Nucleoside diphosphate kinase is an enzyme that transfers phosphate groups between nucleotides. The site considered here combines a patch of aromatic and aliphatic side chains with polar loops and several positively charged residues.

Target sequence: MRLEKSLVLIKPDAVERNLIGKILEVYEGAGLKIKAMEMKQINKEFAEKHYEEHRDKQFFNSLIKYITRSPLVALILEGEDAINKIRSLNGATNPEKAEFGTIRRRFALSGTENSVHASDSIESAEKEIKLWFPKVFYEEICG

The starting design, an 80-residue minibinder: EDDDEDEDEDEQQIVENLMIMLANIALDGSSRNSEVKKEDIDEIEEVIDEAEGKLSPEDMQEIKDEVEAFREELDEKEDD

Folding the sequences together gives this model.
């Protein structure tokens, strides 16, 4: 298998609860490498670019409000089969159905405040990395 | 009549939570490796039904329409 990169977010609900370290421990413990890490509070315009494919969904505005309410941590994680591996480590969307040991089973508050995001495909990861970490993306392409 | 604002905030919060829950299901879903199950959507519909009487008919319909649209989207992604 080839090394993959995924864009991962530790969402505002987890950052507010001081869970950054505990969540990073899960990813690094599974052998994933942190290639970039940034804590920031994004504005509405940035969030709208990130979720642009959902612009016509009725949940769009609610999603924007949620992700912009307080700081989050954005990551590039790298590893073999990272796209699927990270999503398995995150667990099911609803923490009550997430498997034991997953981040959401351990830390998420609800299906609404579910603590983490991870890119769902290699294509999504490339698009999201370009948006969130343009310097890293540019160095890979042009360097 | 001075409690209308408080009930509106509670109703608005319920709608917001349900919409974000739907959003998270959509964000985690993919056409091939989706861990999203129709059971997750059924749970949301149960919460919507239990909120009957706490939500306006307009808000109830808005959420139901979004859930149905998402079900249709999932069916298309799981097509053979």
């Amino acid at each position: 298998m080839r090394l993959e990169k995924s864009l991962v977010l530790i969402k505002p609900d987890a950052v507010e609860r001081n869970l950054i370290g505990k969540i990073l421990e899960v990813y690094e413990g599974a052998g994933l490498k942190i290639k970039a890490m940034e804590m920031k509070q994004i504005n509405k315009e940035f969030a709208e670019k990130h979720y642009e494919e959902h612009r016509d969904k009725q949940f769009f505005n609610s999603l924007i409000k949620y992700i912009t309410r307080s700081p989050l941590v954005a990551l590039i994680l790298e590893g073999e089969d990272a796209i699927n591996k990270i999503r398995s480590l995150n667990g099911a969307t609803n923490p009550e159905k997430a498997e034991f040991g997953t981040i959401r089973r351990r830390f998420a508050l609800s299906g609404t405040e579910n603590s983490v995001h991870a890119s769902d495909s290699i294509e999504s990861a490339e698009k999201e990395i370009k948006l969130w970490f343009p310097k890293v993306f540019y160095e890979e392409i042009c360097g | 009549e001075d409690d209308d604002e408080d009930e509106d905030e509670d109703e608005q919060q319920i709608v917001e939570n349900l919409m974000i829950m739907l959003a998270n299901i959509a964000l985690d879903g993919s056409s091939r490796n989706s861990e999203v199950k129709k059971e997750d959507i059924d749970e949301i519909e149960e919460v919507i039904d239990e909120a009957e009487g706490k939500l306006s008919p307009e808000d109830m319909q808005e959420i139901k329409d979004e859930v149905e649209a998402f079900r249709e989207e999932l069916d298309e992604k799981e097509d053979d």

The binder's first helix laid M19, I20, A23 and L27 against a target surface that included Y51, F59, L63 and Y66. Binder N24 hydrogen-bonded to target K11, and D28, in the following loop, formed a salt bridge with target R104. Acidic residues on the other two helices paired with target K57 and K97.

Every structure and outcome here was computed, and none has been tested in the lab. Each step mutated the binder and was compared with the baseline, the best design up to that point.

## Step 1: E1Q/E35Q/E62F

E1Q/E35Q/E62F ranked about level with the starting design, which remained the baseline. Positions 1 and 35 had no lasting contact with the target in either form. On helix 3, F62 packed against target Q58, which the glutamate had only grazed, but the extra contact brought no evident benefit.

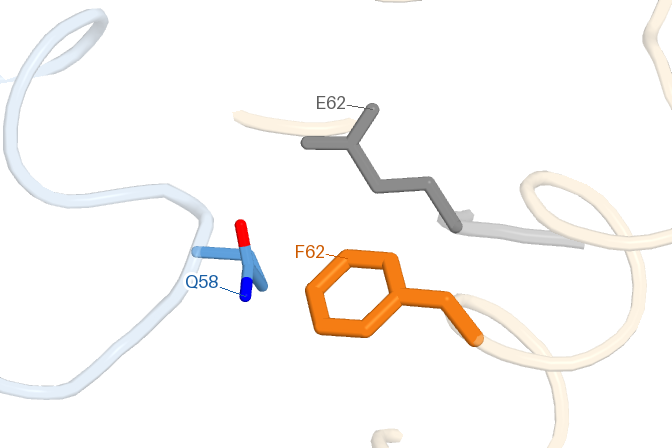
E62F beside target Q58, with the old side chain in gray, the new one in orange and target residues in blue. Dashes in these pictures mark polar contacts in a single prediction; some don't hold up in repeat predictions, and the text doesn't count them.

## Step 2: D2I/M21F/R32E/E39D

D2I/M21F/R32E/E39D scored above the baseline and replaced it. On helix 1, M21 had rested on target G111 and T112, whereas F21 covered T93, N94 and G111. A flat ring may suit these loops of small and polar residues. Binder D39 also made a backbone hydrogen bond to target K97, while positions 2 and 32 had no steady contact. The credit belongs to the set as a whole.

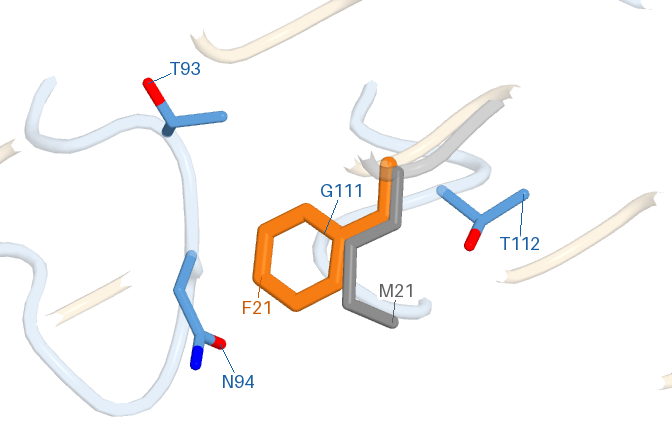
M21F with target T93, N94, G111 and T112.

## Step 3: N24R/L27R/E66L

The predicted effect of N24R/L27R/E66L was strongly negative, and the variant was dropped. No reliable pose emerged, so only the old contacts offer clues. Binder N24 had hydrogen-bonded to target K11, N114 and the backbone of G111 and T112, L27 had packed against Y51 and L63, and E66 had bonded to the Q58 backbone. Long, charged arginines probably fit neither the compact polar niche nor the hydrophobic one.

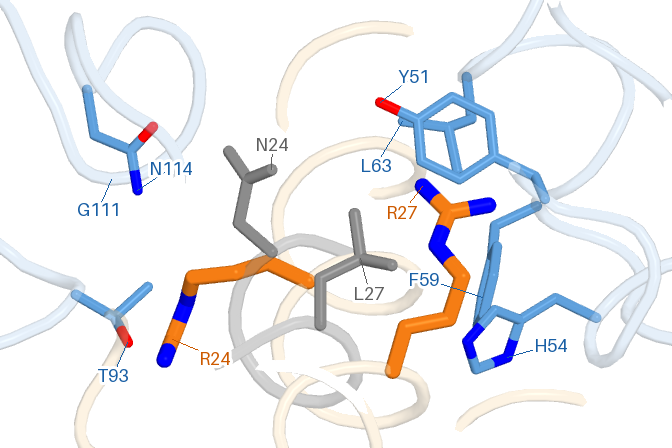
N24R/L27R laid onto the earlier design's pose, with target Y51, H54, F59, L63, T93, G111 and N114.

## Step 4: N17G/L27K/S31A/E66D

N17G/L27K/S31A/E66D also ranked far lower and was discarded, again without a trustworthy pose. Lysine at 27 put a charge where leucine had met target Y51 and L63, a plausible cause. However, glycine also removed the side chain that lay on target T112 and may have loosened helix 1, and aspartate shortened the reach of position 66. Binder S31 had only brushed target D120.

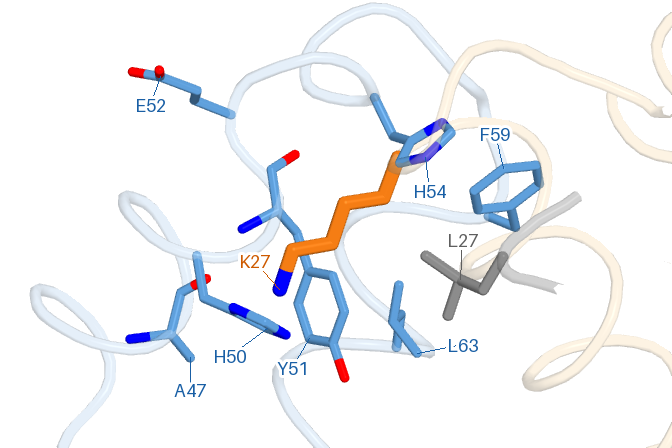
L27K laid onto the earlier design's pose, with target A47, H50, Y51, E52, H54, F59 and L63.

## Step 5: L27I/D79N

L27I/D79N was expected to help and became the baseline. Isoleucine kept position 27 hydrophobic and against target Y51, but traded L63 for H54. Next door, binder D28 gave up a hydrogen bond to target T93 and gained one to N114, along with a salt bridge to K11. Position 79 stayed off the interface, so the likelier explanation is that the differently branched side chain at 27 reseated the adjoining loop.

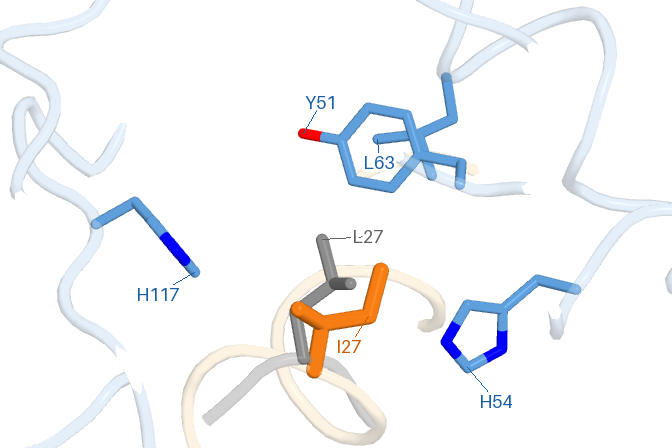
L27I with target Y51, H54, L63 and H117.

## Step 6: S31T/E32N/V36D/E73D

S31T/E32N/V36D/E73D scored below the baseline and was set aside. In the binder's loop, T31 and N32 formed hydrogen bonds to target R87, and N32 reached the D120 backbone, while D73 paired with target K57. Against that, position 32 lost its bonds to target T93, and binder D28 lost its salt bridge to R104. The new contacts may not have made up for the ones they displaced.

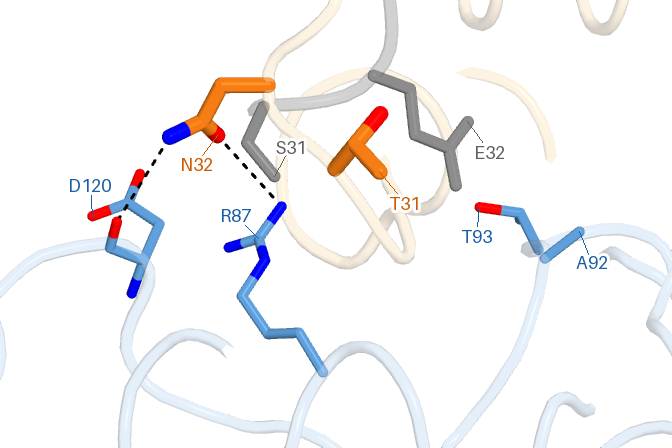
E32N and S31T with target R87, A92, T93 and D120.

## Step 7: A26L/F70V

The predicted effect of A26L/F70V was positive, and both mutations were carried forward. Binder A26 had touched only target F59, while the larger leucine also reached H54. On helix 3, V70 packed against F59, where the phenylalanine had made no steady contact, and binder E66 gained a hydrogen bond to the F59 backbone. Growing one side chain while shrinking another may have let the two helices fit more closely around this target residue.

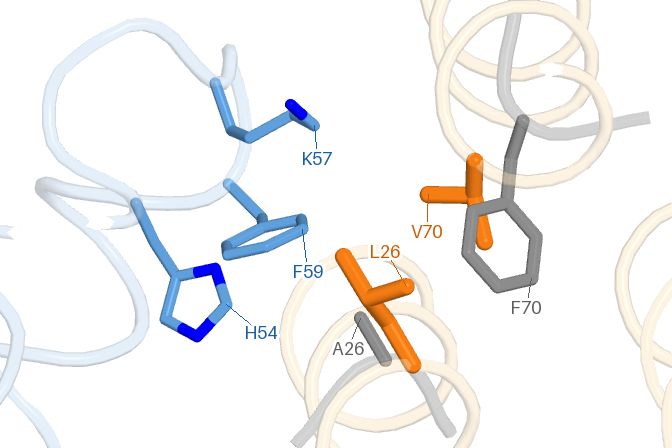
A26L and F70V with target H54, K57 and F59.

## Step 8: E1Q/L22I/V36Q

E1Q/L22I/V36Q ranked higher and took over as the baseline. The mutated residues explain little, since Q1 and Q36 made no steady contact and I22 merely skimmed target F59. The gain may have been indirect: binder I27 now packed against F59, and the backbones of G29 and S30 bonded to target R104 and R87, although other loop bonds to R87 and D120 disappeared.

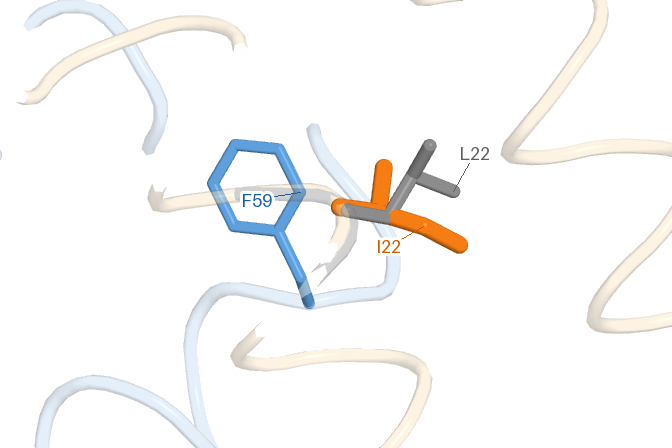
L22I beside target F59.

## Step 9: I20V/E68R

I20V/E68R made no clear difference to the ranking, so the baseline stood. Valine preserved isoleucine's packing against target S62, Y66 and T112 and added L63, while position 68 stayed out of contact. Position 20 appeared to accept either branched side chain.

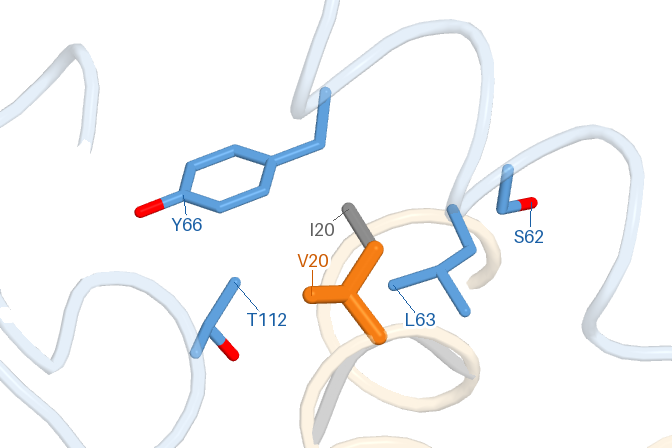
I20V with target S62, L63, Y66 and T112.

## Step 10: N17S/E62W

N17S/E62W was expected to hurt and was not kept. Serine retained the backbone hydrogen bond to target T112 and added another bond, but lost asparagine's packing there. Binder W62 likewise exchanged packing on target Q58 for a hydrogen bond. Binder F21 also came away from target T93 and N94, and I27 from F59, so lost packing may have outweighed the polar gains.

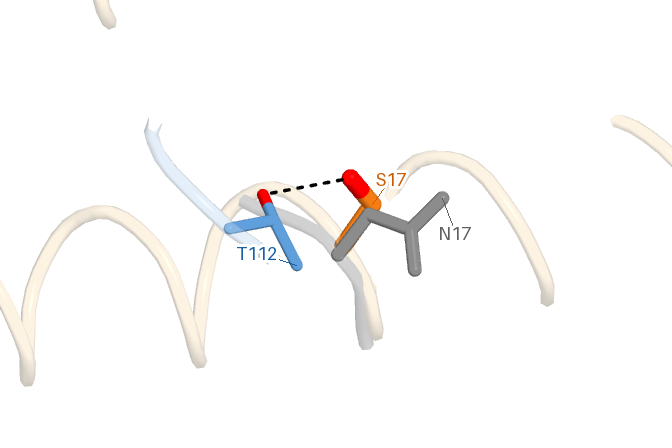
N17S beside target T112.

## Step 11: I20F/E32K/E43F/E73L

I20F/E32K/E43F/E73L scored far below the baseline and was rejected. Its pose was too uncertain to interpret. Phenylalanine may have been too bulky for the space between target S62, Y66 and T112, where isoleucine and valine had fitted. The set also removed the glutamates that paired with target K97 and K57, and reversed the charge of a loop residue resting on A92.

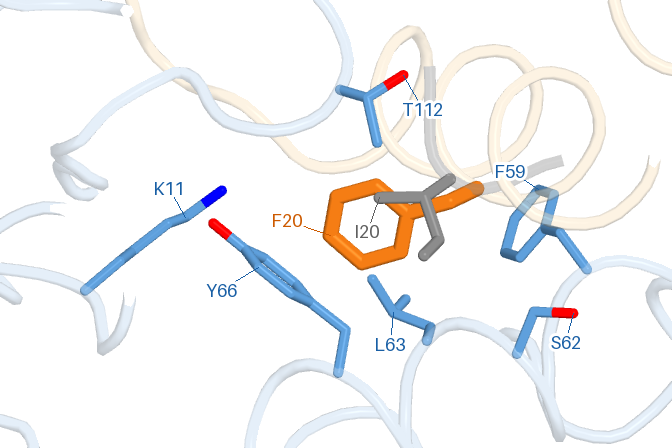
I20F laid onto the earlier design's pose, with target K11, F59, S62, L63, Y66 and T112.

## Step 12: E16M/S31D/D65E/E66V

E16M/S31D/D65E/E66V ranked lower, leaving the baseline in place. Binder D31 gained a salt bridge to target R87 but lost serine's bonds to the backbone of R87, G91 and A92. Binder V66 still touched target Q58, but its side chain could not bond to the backbone as glutamate had. Binder M16 replaced a salt bridge to target K65 with packing, and E65 made no steady contact. The new charge pair seemed poor compensation for these losses.

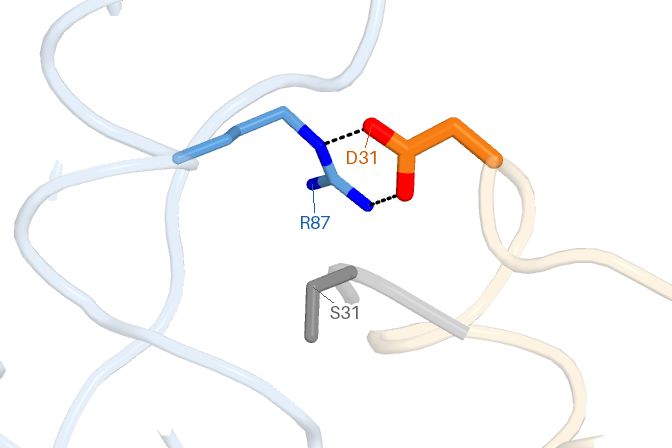
S31D beside target R87, with the old binder laid onto the new pose.

## Step 13: N17H/F21M/D28T/E32R

The predicted effect of N17H/F21M/D28T/E32R was negative by a wide margin, and the baseline was retained. Threonine at 28 hydrogen-bonded to target R104 and N114 but, being neutral, could not keep aspartate's salt bridges to K11 and R104. Binder R32 brought positive charge close to target K97, and M21 gave up T93 and N94, while H17 stayed on T112. A poorer charge match probably contributed.

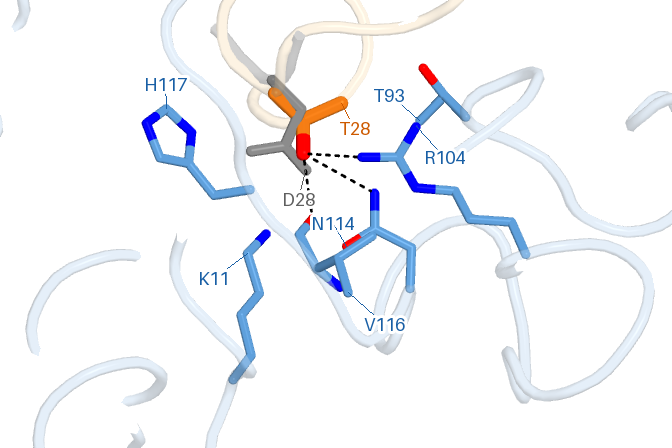
D28T with target K11, T93, R104, N114, V116 and H117.

## Step 14: M19I/F21W/I27V/D40S

M19I/F21W/I27V/D40S ranked much lower and went no further. Binder V27 still met target Y51, H54 and F59 and added L63, so its contacts do not explain the drop. Elsewhere, I19 lost target Q58, W21 lost T93, and S40 lost the salt bridge to K97. The pairings of binder E16 with target K65 and D28 with R104 also broke, suggesting accumulated damage.

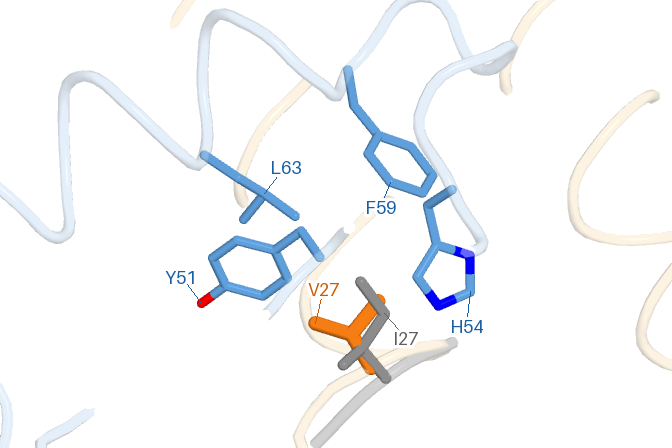
I27V with target Y51, H54, F59 and L63.

## Step 15: S30A/E66W/E73R

S30A/E66W/E73R was expected to hurt badly and was not adopted. Tryptophan packed against target Q58 and F59 but lost glutamate's bonds to their backbone. Binder R73 turned an attraction to target K57 into a likely repulsion. With alanine at 30, the binder's loop also lost backbone bonds to target R87, G91 and R104.

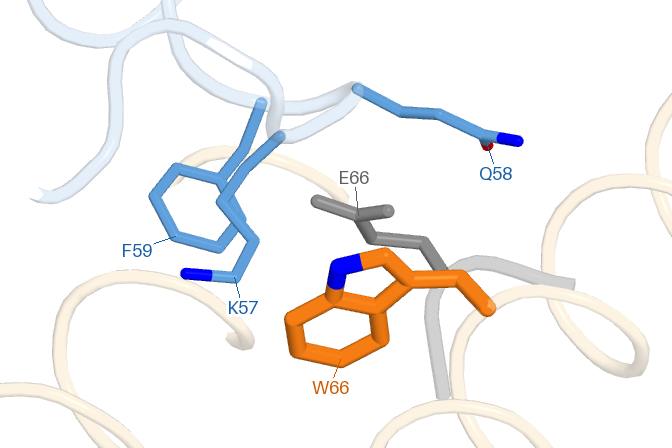
E66W with target K57, Q58 and F59.

## Step 16: I27M/E62N

I27M/E62N scored on a par with the baseline and did not replace it. Methionine kept the contacts with target Y51, H54 and F59 and added L63, while binder N62 swapped packing on Q58 for a backbone hydrogen bond. The hydrophobic patch seemed tolerant of a flexible, unbranched side chain.

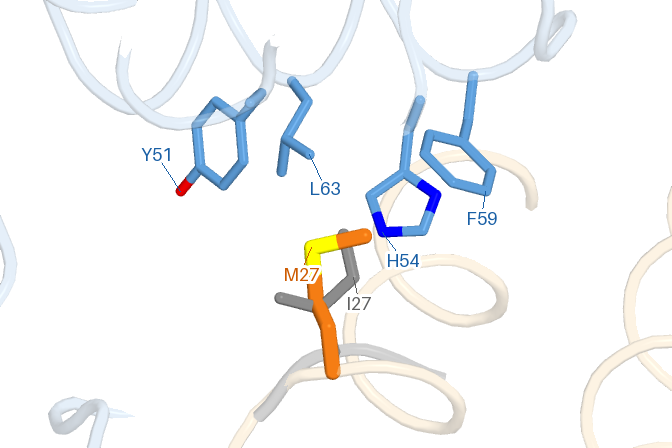
I27M with target Y51, H54, F59 and L63.

## What the target wants

The best design came from step 8 and included the mutations of steps 2, 5 and 7. It ranked far higher than the start, with a confidently predicted interface.

Final sequence: QIDDEDEDEDEQQIVENLMIFIANILIDGSSENSEQKKDDIDEIEEVIDEAEGKLSPEDMQEIKDEVEAVREELDEKEND

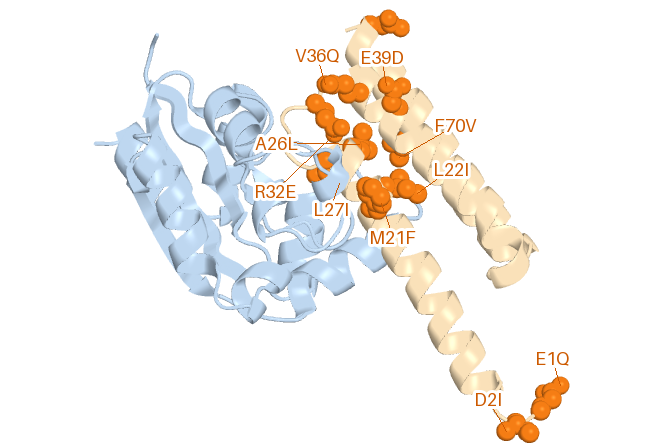
The final complex, with the target in pale blue, the binder in pale orange and side chains that differ from the start as orange spheres.

The predictions favored a hydrophobic face on the binder's first helix, with M19, A23, L26 and I27 gathered around target F59. Position 27 accepted leucine, isoleucine or methionine, position 20 took isoleucine or valine, and phenylalanine at 21 covered the target's loops at T93 and G111.

Around that face, they favored specific polar partners: binder N24 for target K11 and the G111 and T112 backbone, D28 for K11 and R104, serines at 30 and 31 for the stretch from R87 to A92, and E66 for the Q58 and F59 backbone. Acidic residues at binder positions 16, 40, 43 and 73 matched target K65, K97 and K57.

Because mutations came in groups, the warnings are inferences. The predictions argued against positive charge at binder positions 24 and 27 or beside the target's lysines, a large ring at 20, and giving up the acidic side chains at 28 and 66.